# Single and paired edits to a nanobody modeled against a bacterial DUF86 domain-containing protein

The target was a bacterial DUF86 domain-containing protein.

Target sequence: MRRYYYMQNNRNAYVLRCIISYCNDISETIHRFGDDYTVFKQDSVYKNATALCVLQIGELTTHLTDDFKQSYTGIPWTQIKALRNIVAHNYGKIDDESLWETITSDIPELKDYCSSIIKQFNSDA

Starting nanobody sequence: QLQLVESGGGLVQAGGSMRLSCAASRNVSSSPMGWHRQAPGKQRELVAKITLLFTNYADSVKGRFTISRDNTKNTVYLQMNSLKVEDTAVYYCAAYDPEYNEDYWGQGTQVTVSS

Folding the sequences together gives this model.
């Protein structure tokens, strides 16, 4: 049981680190293009770069174990997955306001939560 | 342009429950929304906030209050359980609209918790 949970936590830690990497790419994109919704709304390169990162984050959450997701309910895993599906299915018709809220408000909080979990894993090792 | 109308306030006994509603005049499904409150002689404080991904709560209400939204009705709710006298305040609904870079506020609804 302890060895099984250790192997699962290593897999989950790897996935969390990948999620954090995409969060950092979003932060860098905002830094480069500007923290201004009117700039974002009018720039398809800006929108496409951040949308790709959101898609990858959503896909990565499907690789977290069910036990992990049940243990860490402060992150809305189902809603993150649903955002991936919205971006993937809408033919580039994503609501600009929804994407903007995600990248500017929600992604920083997601990164902080994932980082705190990884620190917790390292302390337990 | 965005109008927010709160309802559901009133008088309730301590330990009781109450649900506040905030109806928006247009689609707000992507807007950060929240509930704030202002008790007599105090500054307005954030009570609960809902975004696309997260909900956040003031420490004083965690575990007792729940924010939720129904996007088909353009409505945000605050379910308040285990109410305390110190929860007595005017409760305001707020929404941020990035298109106009403005916060919009409702008129407020009074919540009074009696001992």
């Amino acid at each position: 049981m302890r060895r099984y949970y250790y192997m699962q936590n290593n897999r989950n830690a790897y996935v969390l680190r990948c999620i954090i990497s995409y969060c950092n790419d979003i932060s860098e994109t905002i830094h480069r293009f500007g923290d201004d919704y009117t700039v974002f709304k009018q720039d398809s390169v800006y929108k496409n770069a951040t949308a790709l990162c959101v898609l990858q984050i959503g896909e990565l959450t499907t690789h977290l174990t069910d036990d992990f997701k049940q243990s860490y309910t402060g992150i809305p895993w189902t809603q993150i997955k649903a955002l991936r599906n919205i971006v993937a299915h809408n033919y580039g018709k994503i609501d600009d306001e929804s994407l903007w809220e995600t990248i500017t408000s929600d992604i920083p909080e997601l990164k902080d939560y994932c980082s705190s979990i990884i620190k917790q894993f390292n302390s337990d090792a | 342009q965005l109008q927010l109308v709160e309802s559901g306030g009133g008088l309730v006994q301590a330990g009781g429950s109450m649900r506040l509603s905030c109806a928006a005049s247009r689609n707000v499904s992507s807007s950060p929304m929240g509930w704030h409150r202002q008790a007599p002689g105090k500054q307005r404080e954030l009570v609960a906030k809902i975004t696309l991904l997260f909900t956040n709560y003031a420490d004083s209400v965690k575990g007792r209050f729940t924010i939720s939204r129904d996007n088909t009705k353009n409505t945000v709710y605050l379910q308040m359980n285990s109410l305390k006298v110190e929860d007595t305040a005017v409760y305001y609904c707020a929404a941020y609209d990035p298109e106009y870079n403005e916060d919009y506020w409702g008129q407020g609804t009074q919540v009074t918790v009696s001992s």

All structures and effects on binding described here came from computational prediction, and none was measured in a laboratory.

## Round 1: F54K

The F54K mutant was predicted to bind the target less avidly than the starting design, which remained the current lead. In the binder's CDR2, F54 had rested against target I75, D106, E109 and L110. With lysine there, the binder could not be placed reliably. The nearby acids might seem to invite a positive charge, but the ring's nonpolar surface probably mattered more.

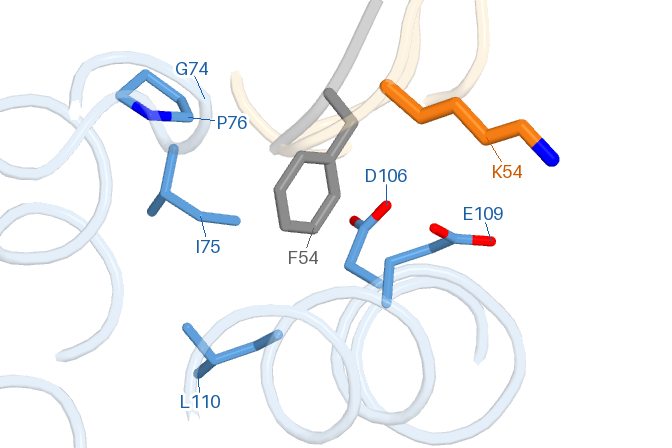
F54K near target I75, D106, E109 and L110, with the old side chain in gray, the new one in orange and target residues in blue. Only one of the repeated predictions is pictured each time, with dashes for its possible hydrogen bonds; the text counts only contacts that most of the models share.

## Round 2: T51G

When T51G was modeled, the complex was destabilized, and the edit was dropped. T51 in CDR2 had formed a hydrogen bond with target D106, whereas the glycine variant gave no dependable binding geometry. Loss of the hydroxyl, added loop flexibility or both may have been responsible.

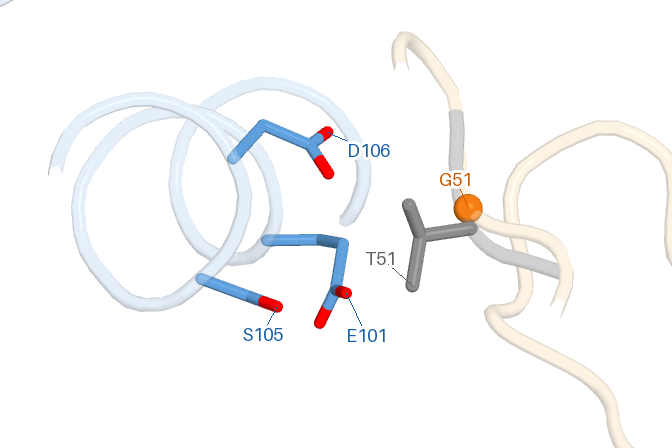
T51G with target E101, S105 and D106.

## Round 3: L52Q and N56H

With L52Q and N56H introduced together in CDR2, the binder's predicted affinity rose, and the double mutant became the current lead. L52 had only grazed target Q79, T102 and D106. Q52 formed hydrogen bonds with target S98 and T102, lay against S98 and E101, and bonded to E101 through its own backbone. H56 kept the hydrogen bond that N56 had made with target E109. Elsewhere, binder S30 lost its bond to target E97, and binder E99 no longer sat close to that like charge.

Glutamine plausibly suited this polar patch better than leucine, but neither edit was tested alone, so the gain belonged to the pair.

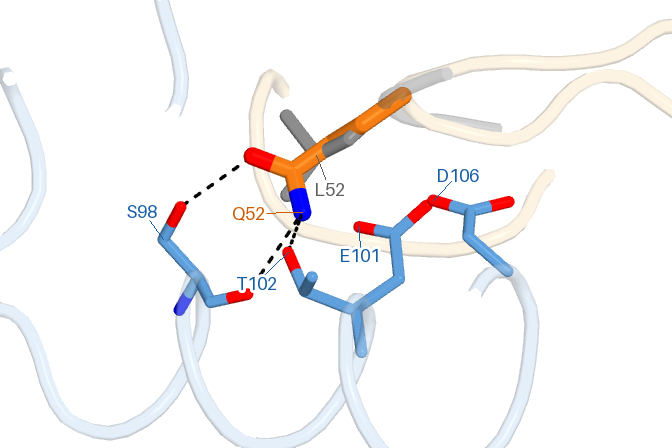
L52Q with target S98, E101, T102 and D106.

## Round 4: Y96H

After the binder underwent Y96H, its complex was expected to form more readily, and the edit was carried forward. Y96 in CDR3 had made no consistent contact with the target, while H96 lightly brushed target E101. Binder S30 stopped resting on target E97. A smaller polar ring may have fitted better beside the glutamate, although so faint a contact did not fully explain the gain.

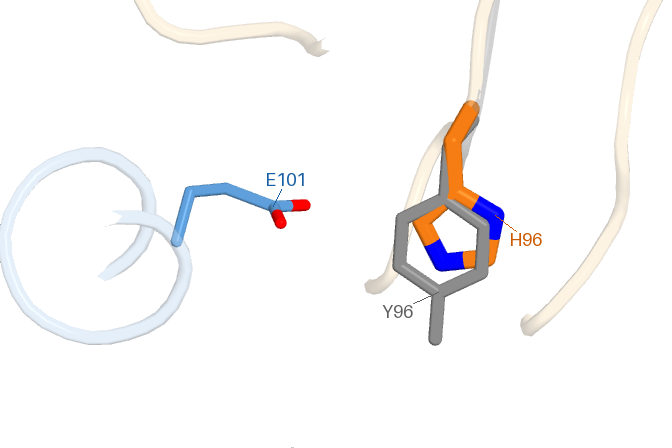
Y96H with target E101.

## Round 5: E102R

Checked in silico, E102R appeared neutral and was not retained. Neither glutamate nor arginine at this CDR3 position engaged the target steadily, although binder S30 regained contact with target E97. The charge reversal probably lay too far from the target to matter.

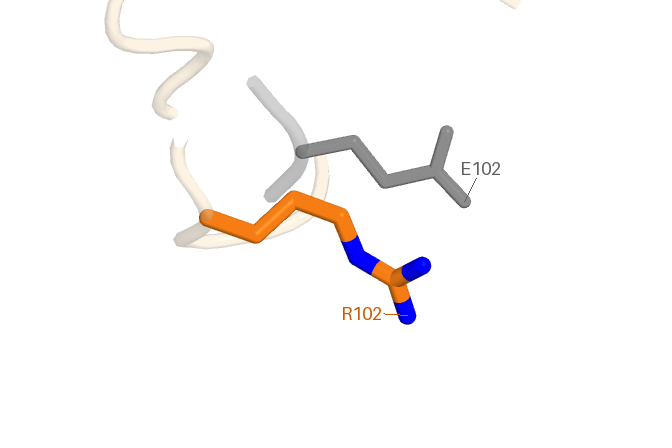
E102R on the binder, with no target residue close enough to be drawn.

## Round 6: L53N

The L53N mutant was predicted to bind far less avidly than the current lead and was discarded. L53 in CDR2 had nestled among target Q79, I80, L83 and D106, and its replacement left the binder's placement uncertain. Asparagine is close to leucine in shape, but its polar amide was probably a poor partner for the hydrocarbon side chains of target I80 and L83.

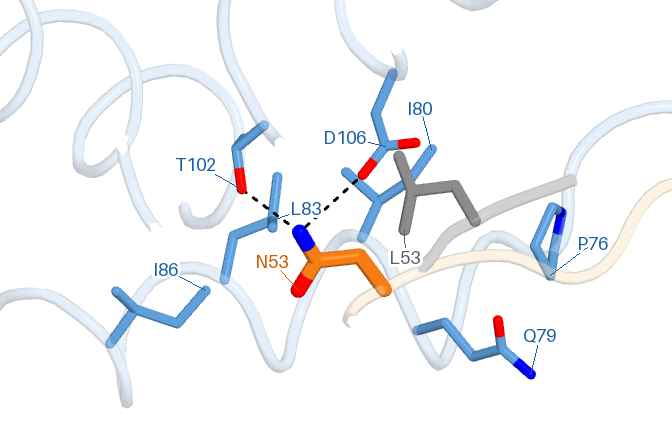
L53N with target residues including Q79, I80, L83 and D106.

## Round 7: E99D

When E99D was modeled, the stability of the complex was essentially unaffected, and the current lead kept E99. Both acids at this CDR3 position formed a salt bridge with target K41, which suggested that the pairing tolerated a shorter side chain. D99 also lay against target Y37, while target E97 gained a salt bridge with binder R26 and contact with binder S30. These additions brought no evident benefit.

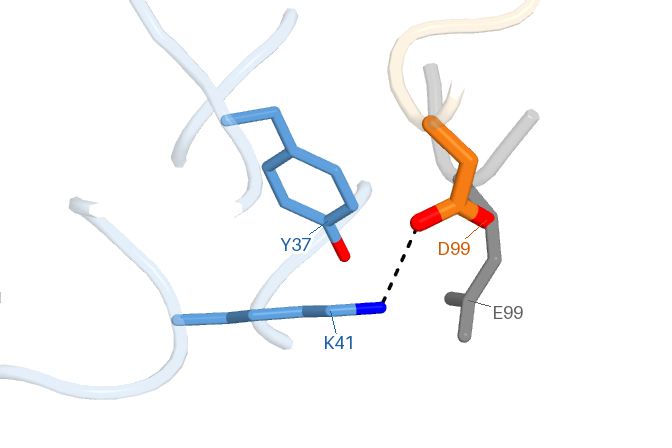
E99D with target Y37 and K41.

## Round 8: S31T

With S31T introduced, computed affinity held steady, and the edit was not kept. Serine and threonine at this CDR1 position each made only glancing contact with target E97. The hydroxyl was preserved, and the extra methyl group apparently found nothing to fill or obstruct.

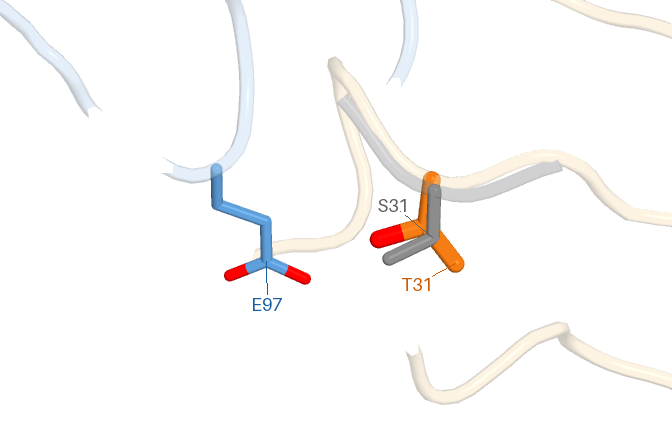
S31T with target E97.

## Round 9: L53I

After L53I, the complex was expected to form about as readily as before, and leucine stayed in the current lead. Isoleucine preserved the contacts with target I80, L83 and D106 and exchanged Q79 for P76. Taken with L53N, this suggested that the site depended more on nonpolar character than on exact branching.

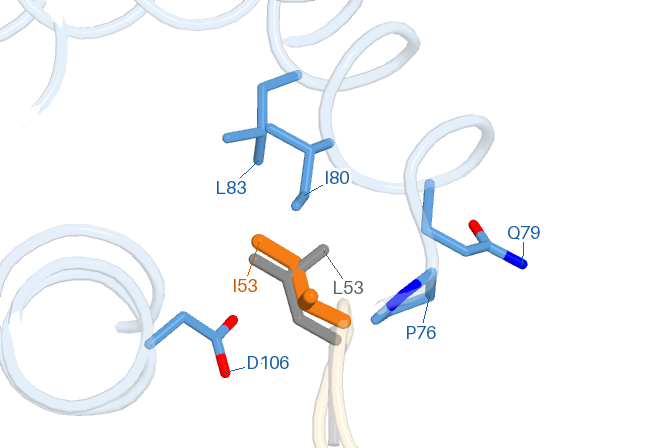
L53I with target P76, Q79, I80, L83 and D106.

## Round 10: S31D

Evaluated in silico, S31D looked like a downgrade and was rejected. Where serine had merely skimmed target E97, aspartate set a negative charge close to that glutamate. Repulsion was the likely cause, consistent with the tolerance of uncharged threonine at the same position.

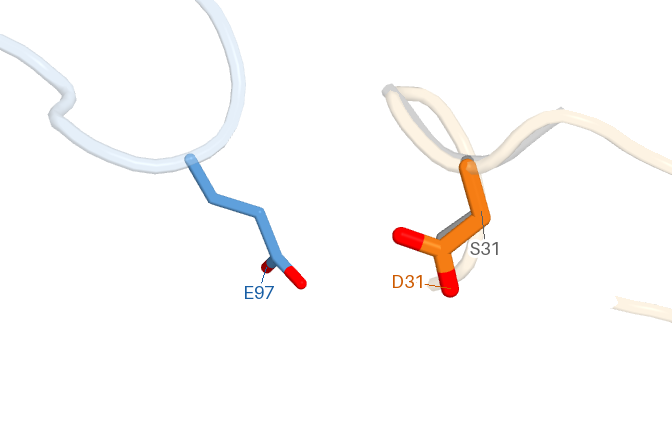
S31D with target E97.

## Round 11: P98R

The P98R mutant was predicted to bind less avidly than the current lead and was set aside. P98 in CDR3 had lain against target Y37, E97, W100 and E101. Arginine kept these contacts and added salt bridges with E97 and E101, so the contacts alone did not explain the loss. Proline restricts the backbone and may have held the loop in a useful shape, an advantage that the new charge pairs might not have replaced.

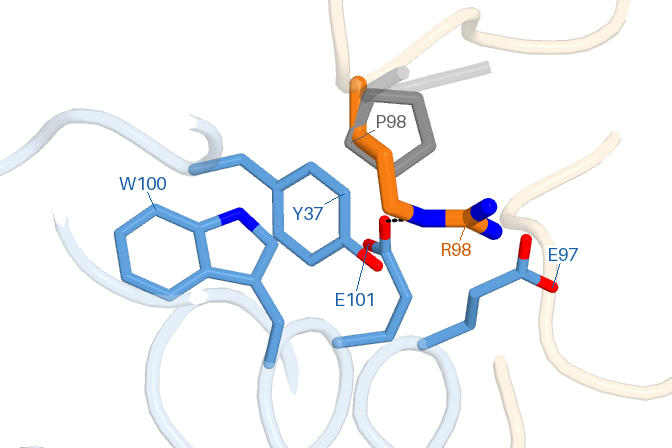
P98R with target Y37, E97, W100 and E101.

## Round 12: P32N

When P32N was modeled, the complex was stabilized, and this variant became the current lead. P32 in CDR1 had simply rested on target E101. Asparagine kept that contact and added hydrogen bonds with target E101 and S105, which a proline side chain cannot make.

Neighboring contacts also rearranged. Binder S30 gained hydrogen bonds with target D95 and S98 and contact with E97, while binder Q52 let go of target S98. The benefit may therefore have come from both the new amide and a resettling of CDR1.

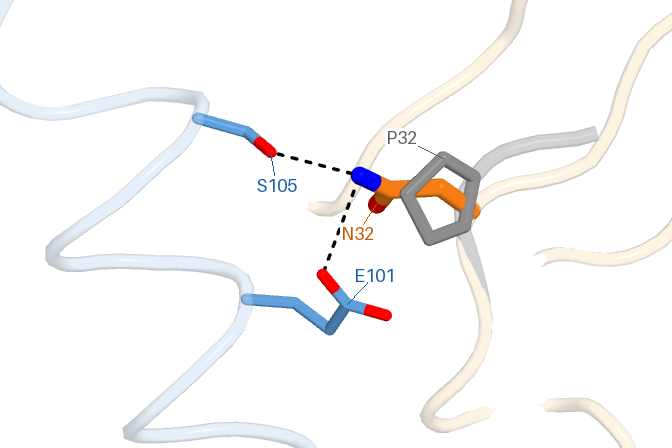
P32N with target E101 and S105.

## Round 13: F54Y

With F54Y introduced, predicted affinity stayed about level, and phenylalanine was retained. In the current lead, F54 contacted target P76, D106, E109, L110 and Y113. Tyrosine kept P76, D106 and E109 but lost L110 and Y113. Given the earlier result with lysine, an aromatic ring seemed more important than its precise set of neighbors.

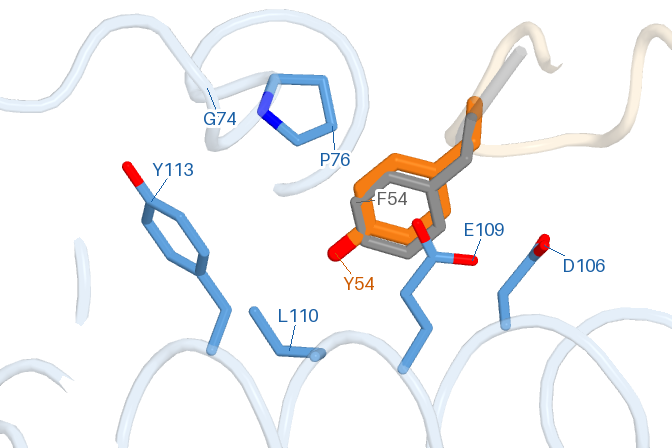
F54Y with target P76, D106, E109, L110 and Y113.

## Round 14: S30M

Once the binder carried S30M, its complex was expected to form less readily, and the edit was dropped. S30 in CDR1 had formed hydrogen bonds with target D95 and S98 and lain against E97 and S98. Methionine found no lasting contact, and a hydrogen bond that the current lead made between binder S31 and target E97 also disappeared. A long nonpolar side chain was probably ill suited to this polar site.

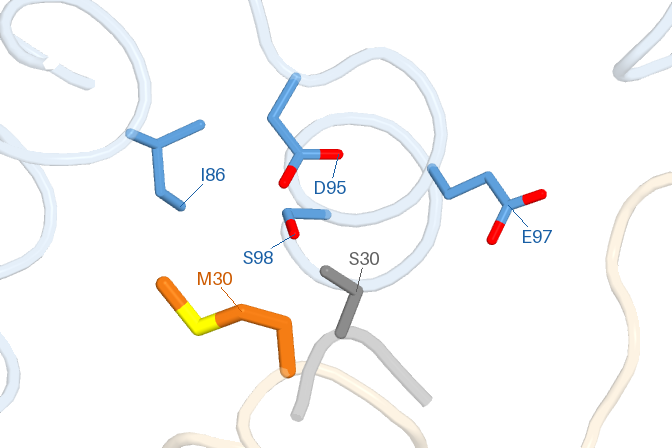
S30M with target I86, D95, E97 and S98.

## Round 15: T51I

Checked in silico, T51I looked like a large downgrade and was discarded. Isoleucine pressed against target E101, S105 and D106 but lacked threonine's hydrogen bond with D106, and the binder shifted on the target. Binder K49 gained a salt bridge with target E101 and binder Q52 met target L83 and I86, while binder S30 lost its hold on target D95, E97 and S98.

Both glycine and isoleucine removed the hydroxyl at position 51, which pointed to the D106 bond as an anchor. Isoleucine's bulk may have added to the cost.

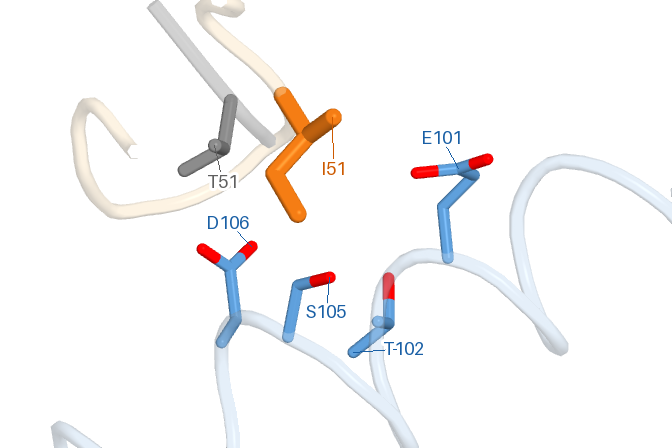
T51I with target E101, T102, S105 and D106.

## Round 16: P98S

The P98S mutant was predicted to bind far less avidly than the current lead, so proline stayed. At this stage P98 rested on target Y37 and E97. Serine kept Y37, lost E97 and formed a hydrogen bond with target E101. Meanwhile, the bonds from binder S31 to target E97 and from binder H96 to target E101 were lost. As with arginine, a new polar contact did not compensate, supporting the inference that proline shaped the loop.

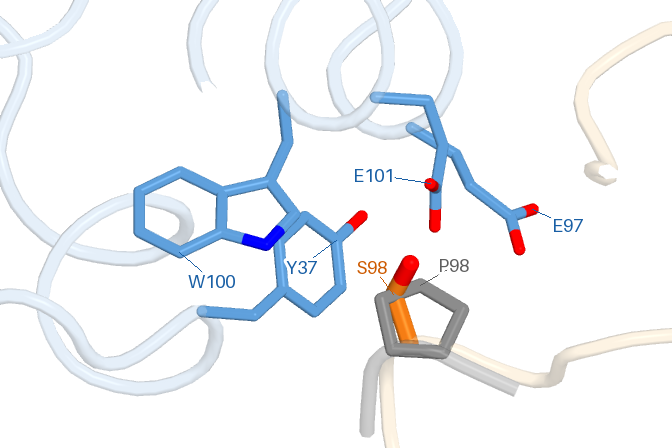
P98S with target Y37, E97, W100 and E101.

## Round 17: S30N and H96R

When S30N and H96R were modeled together, the complex was strongly destabilized, and neither edit was kept. N30 still bonded to and lay against target S98, but lacked serine's bond with D95 and contact with E97. R96 replaced histidine's hydrogen bond to target E101 with a salt bridge. Binder E99 gained contact with target Y37, and binder S31 lost its bond to target E97. A disturbed CDR1 network or arginine's greater length could have contributed, but the effects could not be separated.

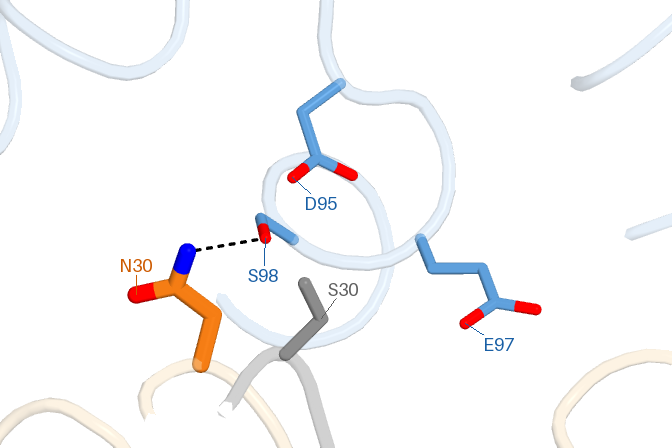
S30N with target D95, E97 and S98.

## Round 18: N32T

With N32T introduced, computed affinity fell, and asparagine was retained. Threonine kept the hydrogen bond with target E101 but lost the packing against it and the bond with target S105. Binder Q52 recovered bonds with target S98 and T102, whereas binder S30 and S31 lost theirs with target D95, S98 and E97. Asparagine's amide probably bridged target E101 and S105 in a way that neither threonine nor proline could.

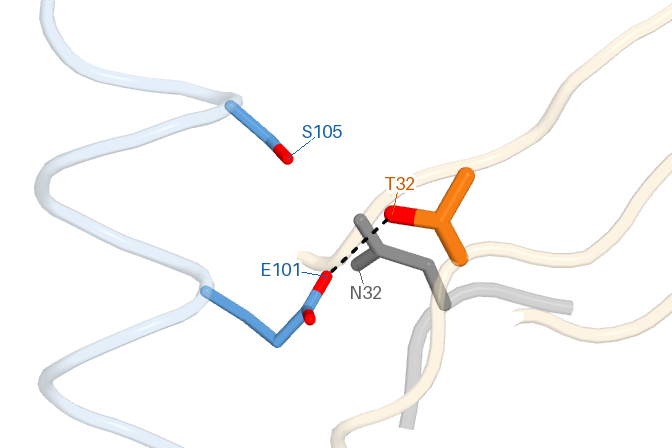
N32T with target E101 and S105.

## The design carrying P32N, L52Q, N56H and Y96H

The best design overall arose in round 12 and combined P32N, L52Q, N56H and Y96H. It was predicted to bind far better than the starting nanobody, and its interface was modeled with confidence.

Final nanobody sequence: QLQLVESGGGLVQAGGSMRLSCAASRNVSSSNMGWHRQAPGKQRELVAKITQLFTHYADSVKGRFTISRDNTKNTVYLQMNSLKVEDTAVYYCAAHDPEYNEDYWGQGTQVTVSS

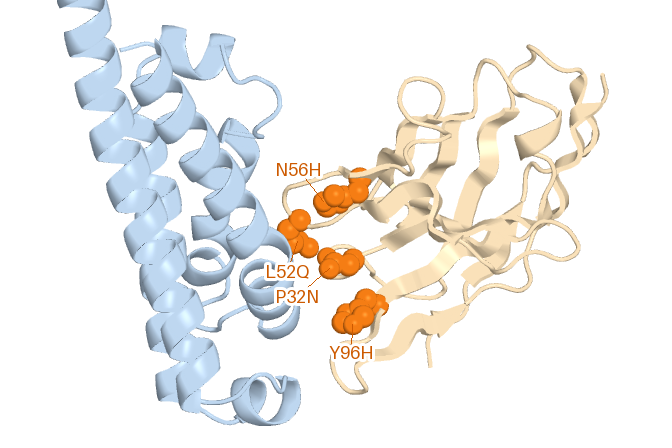
The whole final complex, with the target in pale blue, the binder in pale orange and the side chains that differ from the start as orange spheres.

The predictions favored a binder that met the nonpolar part of this largely helical site with CDR2. Binder position 53 suited leucine or isoleucine against target I80 and L83, and position 54 suited phenylalanine or tyrosine near target P76 and E109. Beside them, binder T51 supplied a hydroxyl to target D106, which also bonded to the backbone of binder Q52 and L53. Binder H56 bonded to target E109, although its benefit was shown only together with Q52.

Along the target's acidic stretch, the predictions favored compact hydrogen-bonding side chains: binder S30 for target D95 and S98, serine or threonine at binder position 31 near target E97, binder N32 for target E101 and S105, and binder H96 for target E101. In CDR3 they also favored proline at position 98 against target Y37 and E97, and either acid at position 99 opposite target K41.

The predictions argued against asparagine or lysine in place of the nonpolar anchors at binder positions 53 and 54, respectively, and against losing the hydroxyl at 51, the amide at 32 or the proline at 98. A long nonpolar residue at 30 and an acid at 31 were also disfavored. Despite the site's acidity, no variant that introduced lysine or arginine improved predicted binding, even when it formed new salt bridges.